The target is a carboxypeptidase-like regulatory domain-containing protein from Terrisporobacter.

Target sequence: MSNNPTLITGTITDENNKYVSKAVIQLVQIDKNLNIITDLGFTLSDINGKYQFVIDAYSDMFYEFTIFPPLQA

Starting nanobody, numbered sequentially along the chain: QVQLVETGGGLVQPGGSLKLSCAASGSIIRILKSGWYRQAPGKQRELVATMYGNGRTYSEDSVKGRFTISRDNAKNTVYLQMNSLKPEDTAVYYCNALIYRGGIAEYWGQGTQVTVSS

The predicted pose of the binder on its target:
Amino acid sequence: MSNNPTLITGTITDENNKYVSKAVIQLVQIDKNLNIITDLGFTLSDINGKYQFVIDAYSDMFYEFTIFPPLQA
Amino acid sequence: QVQLVETGGGLVQPGGSLKLSCAASGSIIRILKSGWYRQAPGKQRELVATMYGNGRTYSEDSVKGRFTISRDNAKNTVYLQMNSLKPEDTAVYYCNALIYRGGIAEYWGQGTQVTVSS
């Protein structure tokens, strides 16, 4: 049975502590017992470098983030 | 506009091998997730293999050990190496990708036919 929705938030900054907008953040759920990977989605950081996910989190699962930098024009 | 173009399909005998390629066209893009699906006549389209943005991969049980998904980030190209092909692998194979270009969108190729027959 799923738990209440969990809000995950964060802020992307560069090495000079400047906000990074338009970075892509991917979240995957990993069931290490069954070796199953579930794609929980993608989001973009905003002008203030902020991002969020709203997910059903389970205590027996692992969660892994991947950050892709903004595209260079 | 972004297009996915599959190549490498064809007619092959049982036990043979093929390597499918899926090239993403477009100026500045980033592939976030990619995969291969297949559809045999009269059947639903089914997932074959997936590559996640973190490099982790998944392969369907029926092809595990025989098919390998890979990618070349510099070329924005995704591959499916198919070994030990069987008649039941006969299908149209579709490339699928989630691509970032100003926003995030899903793209499909038009498909490439793979026929495994003696």

Every structure and outcome here comes from computational prediction, not from measurement.

Q: How does the starting nanobody respond to N54D/R56H in CDR2?

A: It is predicted to bind worse, with no reliable pose. Originally, N54 hydrogen-bonds to target E64, while R56 forms a salt bridge with it and packs on target I30 and I37. The mutations probably cost charge complementarity beside that glutamate. The starting design remains the template, the best design so far.

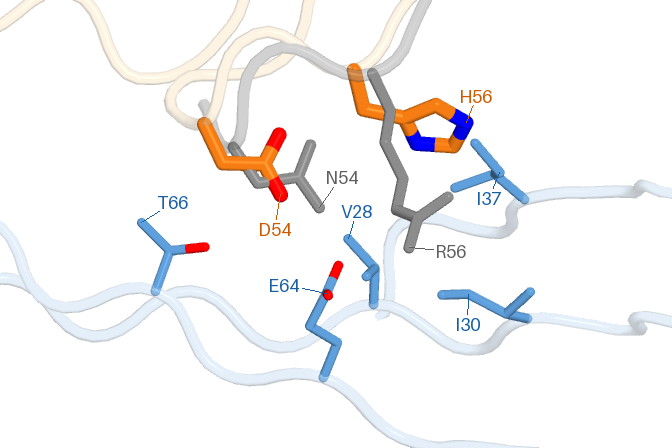
N54D/R56H overlaid on the earlier pose near target I30, I37 and E64, with old side chains gray, new ones orange and target residues blue. Dashes in these pictures mark polar contacts in a single prediction; the text counts only contacts that most of the models share.

Q: What does R30Y/Y52F do?

A: Predicted affinity is about the same, so the template stays. In CDR1, Y30 keeps arginine's contacts with target F68, P69 and L71. In CDR2, F52 loses tyrosine's hydrogen bond to the target I37 backbone but packs on I37 and D39.

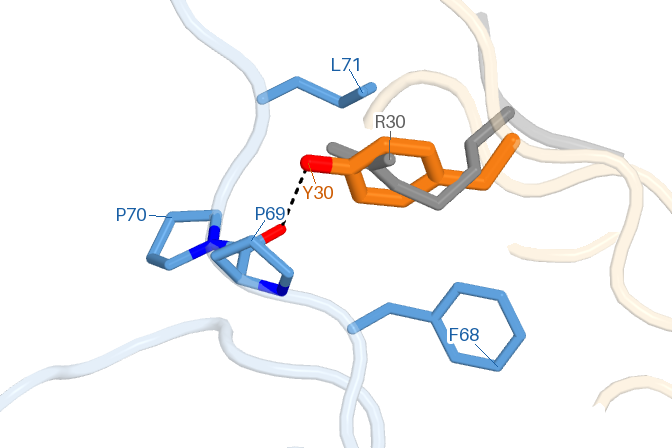
R30Y beside target F68, P69 and L71.

Q: How does I28V/L32W in CDR1 fare?

A: The calculation disfavors it and finds no dependable pose. Binder I28 normally rests on target L71, Q72 and A73, and binder L32 on target V24, F42 and F68. Valine may reach less well, or tryptophan may crowd that hydrophobic patch.

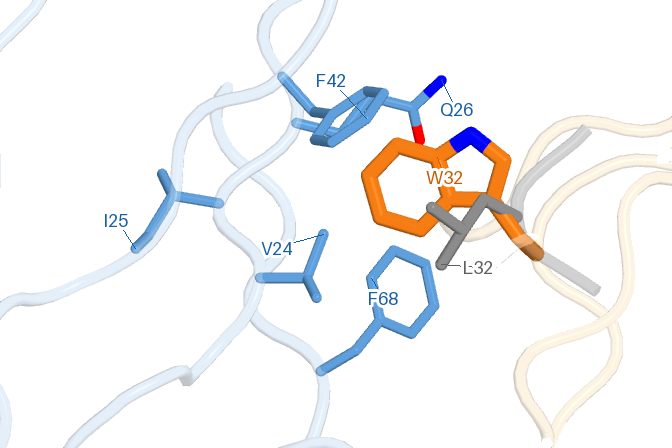
L32W near target V24, F42 and F68.

Q: What about I28T/L32S at the same positions?

A: Predicted binding is weaker, and the pose is again uncertain. Both side chains become smaller and more polar, which probably leaves the target's nonpolar surface poorly covered.

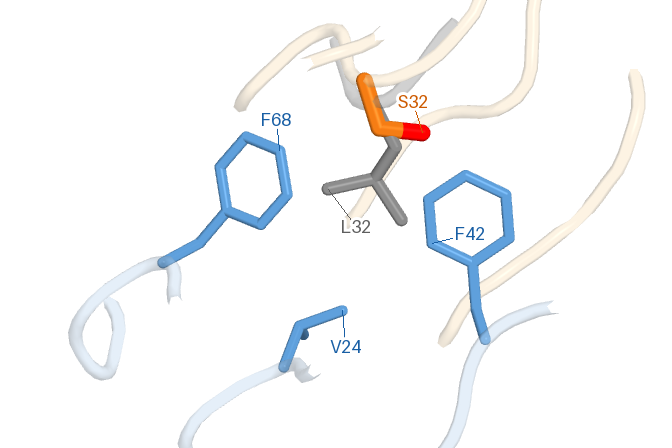
L32S overlaid on the earlier pose by target V24, F42 and F68.

Q: What follows from L32D/L98Y?

A: This variant is a poorer predicted binder and cannot be placed reliably. In the template, both leucines, one in CDR1 and one in CDR3, touch target F42. Burying aspartate there would probably be costly, though tyrosine may share the blame.

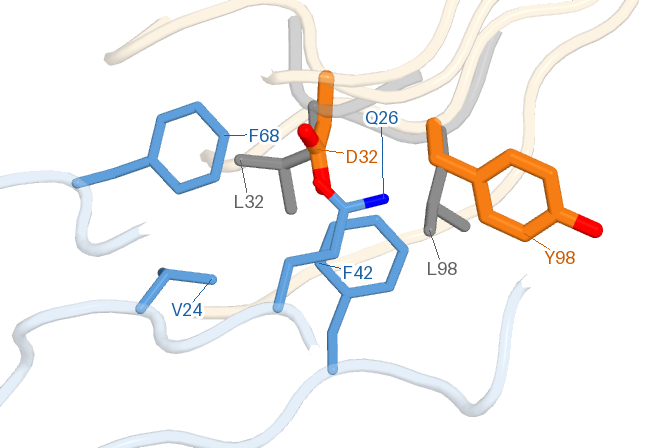
L32D/L98Y overlaid on the earlier pose near target V24, F42 and F68.

Q: How does R30M compare with the template?

A: The calculation has no clear preference, and the template stays. Methionine keeps the packing on target F68, P69 and L71 without the hydrogen bond to P69's backbone, suggesting that this bond and the positive charge are dispensable.

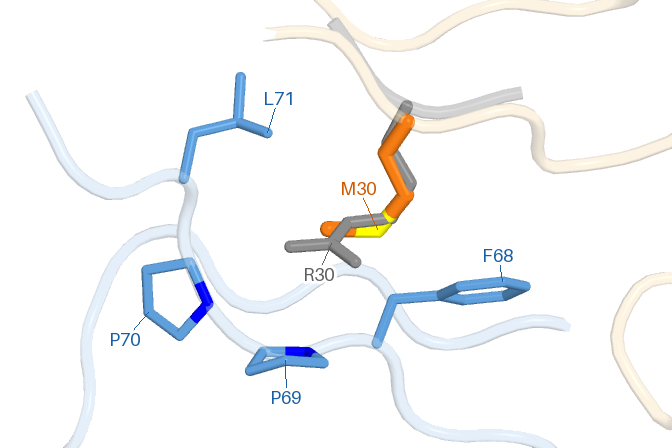
R30M beside target F68, P69 and L71.

Q: What is the effect of I29L/Y58N?

A: Predicted affinity is higher, and this becomes the template. Binder residue 29 only grazes target L71 before and after. In CDR2, N58 brushes target N35 and I37, whereas tyrosine made no steady contact. Such marginal contacts do not explain the gain.

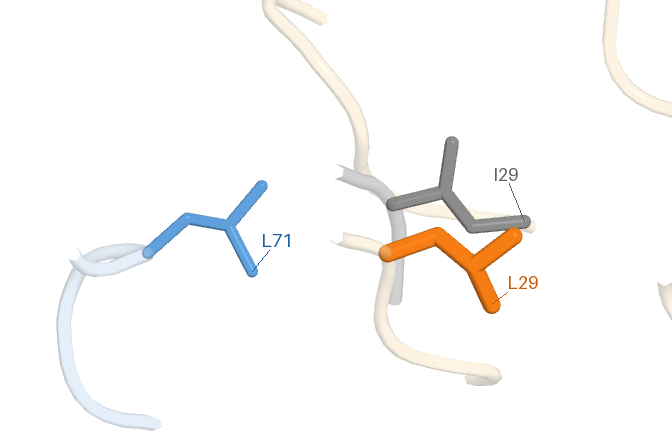
I29L near target L71.

Q: What happens with R56E/Y100I?

A: Predicted binding is much weaker, with no trustworthy pose. Glutamate replaces the binder's salt-bridge partner for target E64 and probably repels it. In CDR3, isoleucine cannot reproduce Y100's hydrogen bond to the target K22 backbone and may cover V24, L44 and L71 less well.

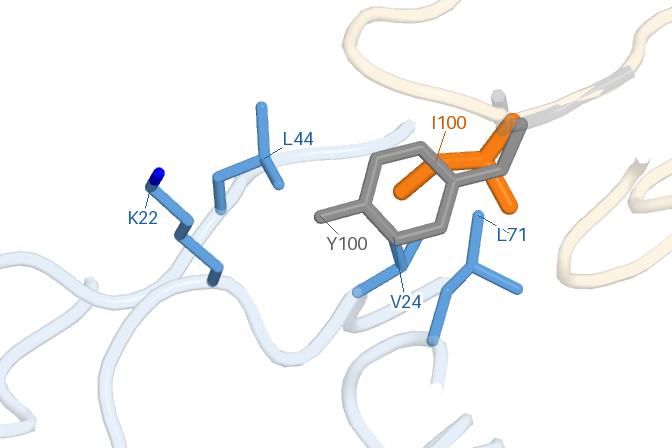
Y100I overlaid on the earlier pose by target K22, V24, L44 and L71.

Q: How does G53T/T57K in CDR2 turn out?

A: It is strongly disfavored by the calculation, and its placement is uncertain. In the template, G53's backbone hydrogen-bonds to target Q26, while T57 only skims target I37. A branched side chain may not fit at 53, but the lysine's effect cannot be separated out.

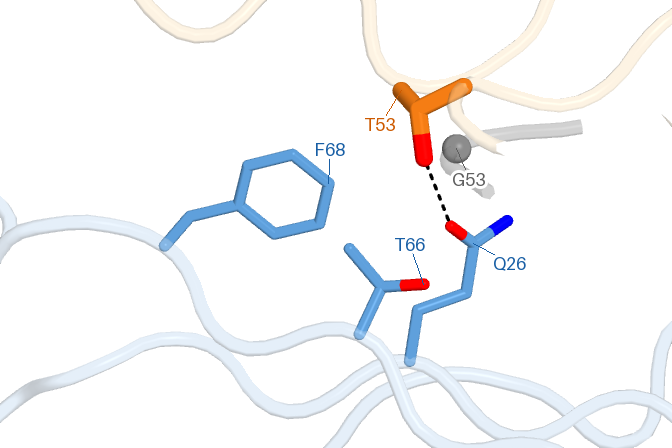
G53T near target Q26, T66 and F68.

Q: What does L32S/L98W do?

A: The variant is predicted to bind far worse and has no reliable pose. Serine probably gives up leucine's packing on target V24, F42 and F68, and a larger residue at binder position 98, beside F42, does not make up for it.

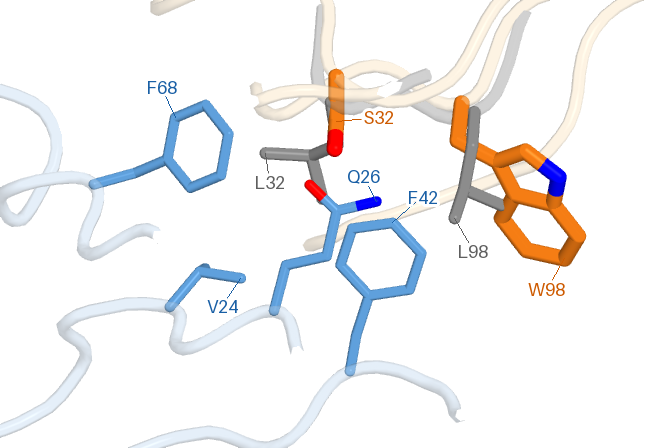
L32S/L98W overlaid on the earlier pose near target V24, F42 and F68.

Q: How does Y52F perform alone?

A: It is a better predicted binder and becomes the template. The ring still packs on target V28, I37 and D39. The hydroxyl's hydrogen bond to the I37 backbone disappears, but binder N58 now bonds to that backbone. The ring therefore seems to matter more than the hydroxyl.

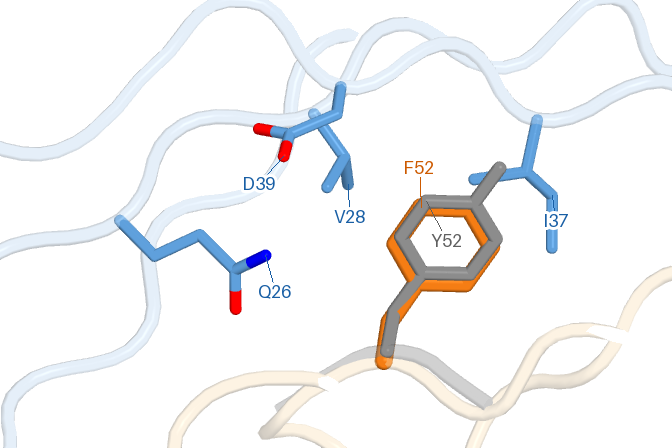
Y52F beside target V28, I37 and D39.

Q: What comes of F52L/Y100H?

A: Predicted affinity is lower. L52 retains target D39 but loses V28 and I37. H100 retains target V24 and L71 but loses L44 and the hydrogen bond to K22. Binder G53 and R56 also lose contacts, suggesting that the smaller side chains loosen the wider interface.

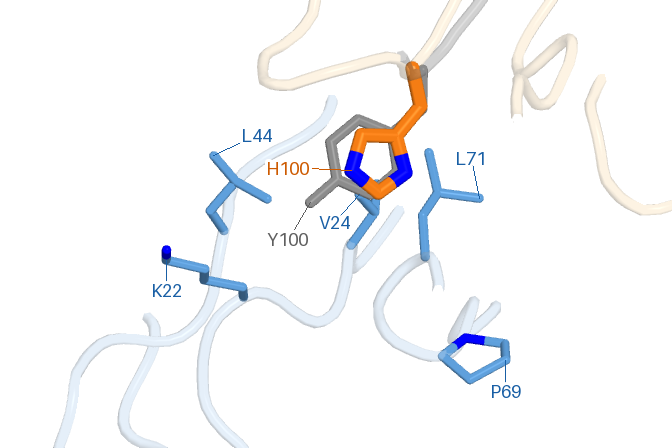
Y100H near target K22, V24, L44 and L71.

Q: And F52E/Y100E?

A: This is a much poorer predicted binder, without a dependable pose. Both aromatic rings give way to negative charges facing largely nonpolar surface, and binder E52 may also be repelled by target D39.

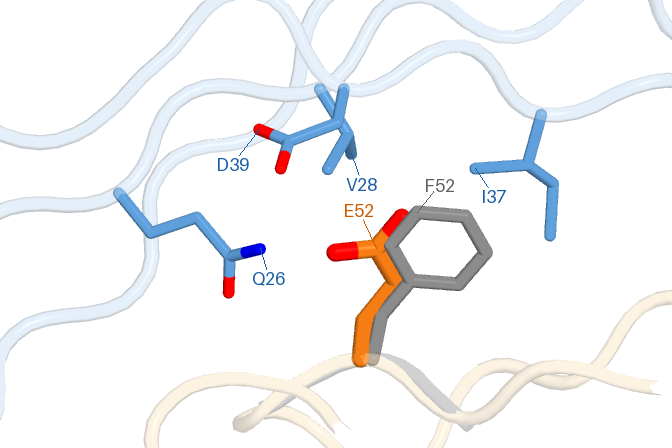
F52E overlaid on the earlier pose by target V28, I37 and D39.

Q: How does R30Y fare by itself on the current template?

A: It is predicted to bind worse. Tyrosine preserves the packing on target F68, P69 and L71 and the hydrogen bond to P69's backbone, so its own contacts offer no explanation, though binder I104 loses target V24. In the earlier pairing, Y52F may have masked this cost.

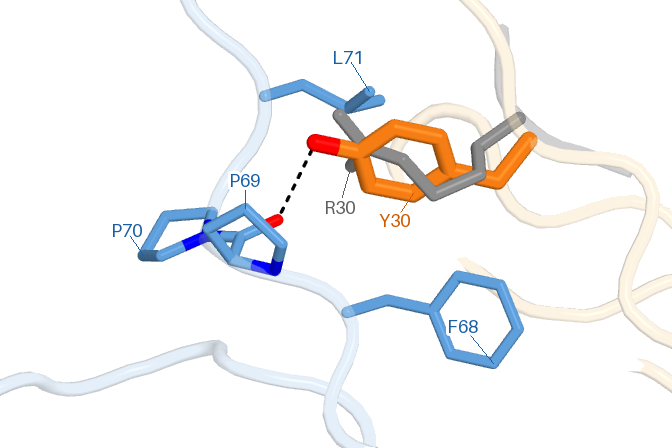
R30Y next to target F68, P69 and L71.

Q: What is the result of R30V/F52I?

A: Predicted affinity is far lower, and no convincing pose emerges. Valine may be too short to span target F68, P69 and L71, as arginine, methionine and tyrosine do. Isoleucine, meanwhile, lacks the ring that lies across target V28, I37 and D39.

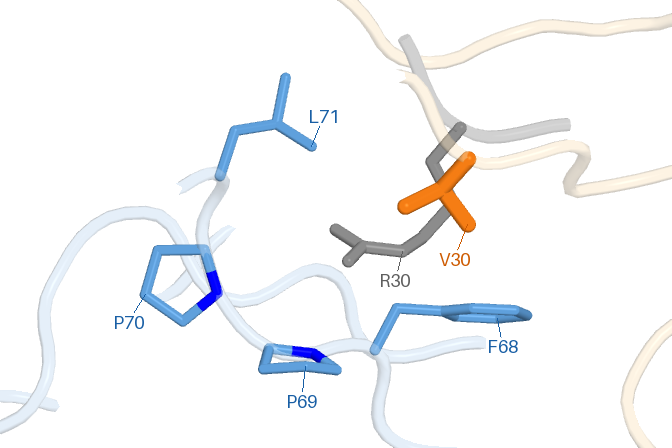
R30V near target F68, P69 and L71.

Q: What does L98R/R101Y in CDR3 do?

A: The calculation favors it, making it the template. R98 keeps leucine's packing on target F42 and adds a salt bridge to target D39, a plausible but unisolated source of the gain. Binder residue 101 only grazes target L71 either way. Binder I104 gains packing on target F42 and L44, while L32 loses F42 and G53 loses its bond to target Q26.

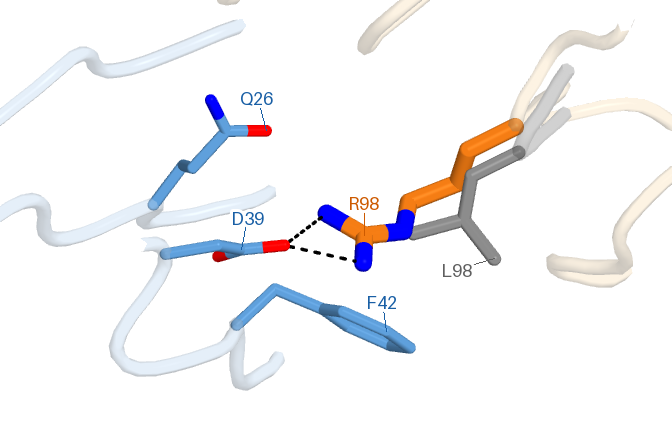
L98R beside target Q26, D39 and F42.

Q: How does L32I/R56P compare?

A: It is predicted to bind much worse and cannot be positioned reliably. Proline cannot form arginine's salt bridge to target E64 and may distort CDR2. Isoleucine's different branching may also fit target V24 and F68 less well than leucine's.

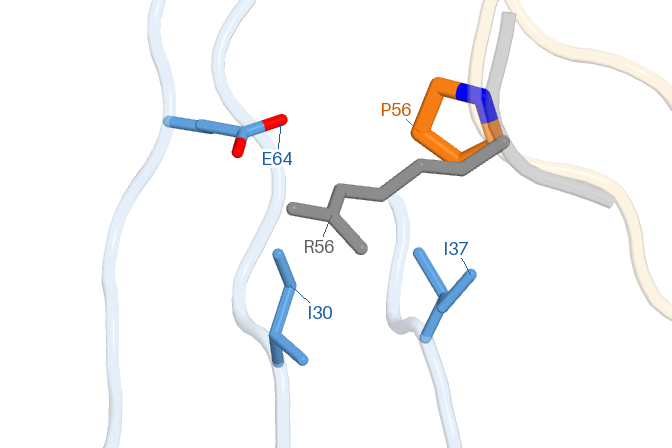
R56P overlaid on the earlier pose by target I30, I37 and E64.

Q: What happens with N54G/G102D?

A: Predicted binding is stronger, and the variant becomes the template. Binder G54 gives up asparagine's hydrogen bond to target E64 and only brushes T66. In CDR3, D102 has no steady contact, whereas glycine grazed target L71. The contacts do not account for the gain; a change in loop shape is one possibility.

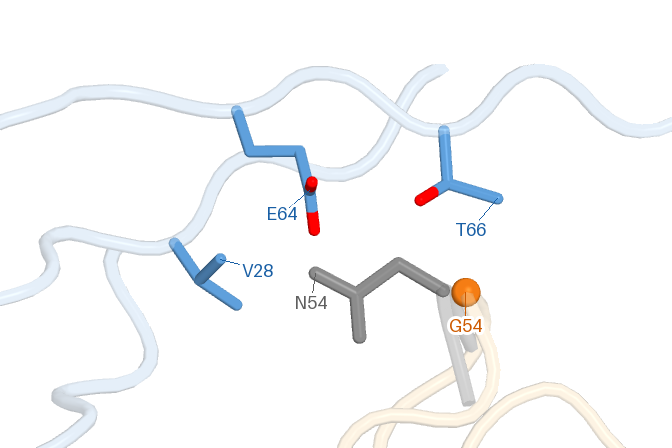
N54G near target V28, E64 and T66.

Q: What is the effect of L32H/F52V?

A: The calculation strongly disfavors it. H32 still touches target V24 and F68 but loses the backbone hydrogen bond that L32 makes to target Q26 in this template. V52 keeps target V28 and I37 but loses D39. Binder G53 regains its bond to Q26, yet R98 loses its own, and Y100 loses target L44. A more polar residue at 32 and a smaller one at 52 probably fit less snugly.

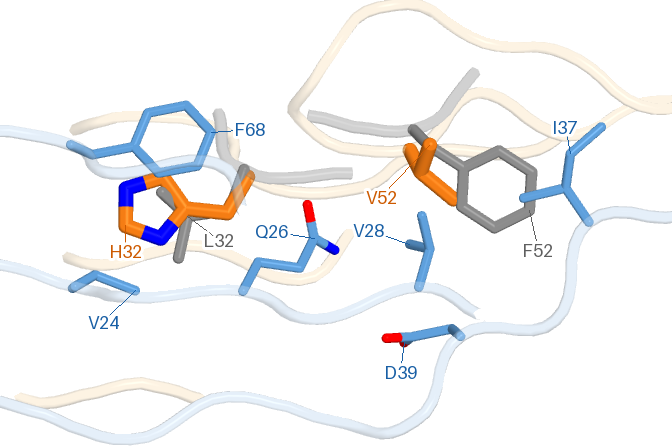
L32H/F52V near target V24, Q26, V28, I37, D39 and F68.

The best design overall carries I29L/Y52F/N54G/Y58N/L98R/R101Y/G102D. It is predicted to bind far better than the starting nanobody, although its modelled interface is only moderately confident.

Final sequence: QVQLVETGGGLVQPGGSLKLSCAASGSILRILKSGWYRQAPGKQRELVATMFGGGRTNSEDSVKGRFTISRDNAKNTVYLQMNSLKPEDTAVYYCNARIYYDGIAEYWGQGTQVTVSS

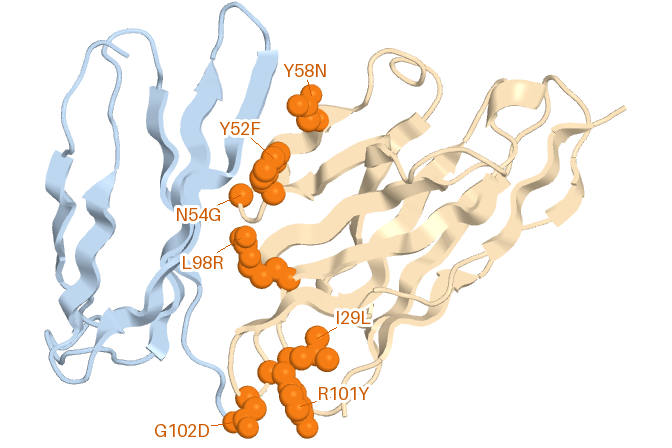
The final complex, with the target pale blue, the binder pale orange and side chains that differ from the start as orange spheres.

Against this target, the predictions favor broad nonpolar packing with positive charges placed at its acidic residues. The packing comes from binder I28 on target L71 to A73, a long side chain at 30 on target F68, P69 and L71, and leucine at 32 on target V24 and F68. Phenylalanine at binder position 52 covers target V28 and I37. Binder Y100 and I104 cover target V24 and L44, with the tyrosine also hydrogen-bonding to K22's backbone. For charge, binder R56 pairs with target E64, and binder K33 and R98 pair with target D39.

The predictions argue against tyrosine in place of R30 and against variants that replace L32 or R56, remove the large aromatic ring at 52 or 100, enlarge G53, or put acids near target D39 and E64. Apart from the R30Y result, these warnings come from paired mutations, so each position's share remains uncertain.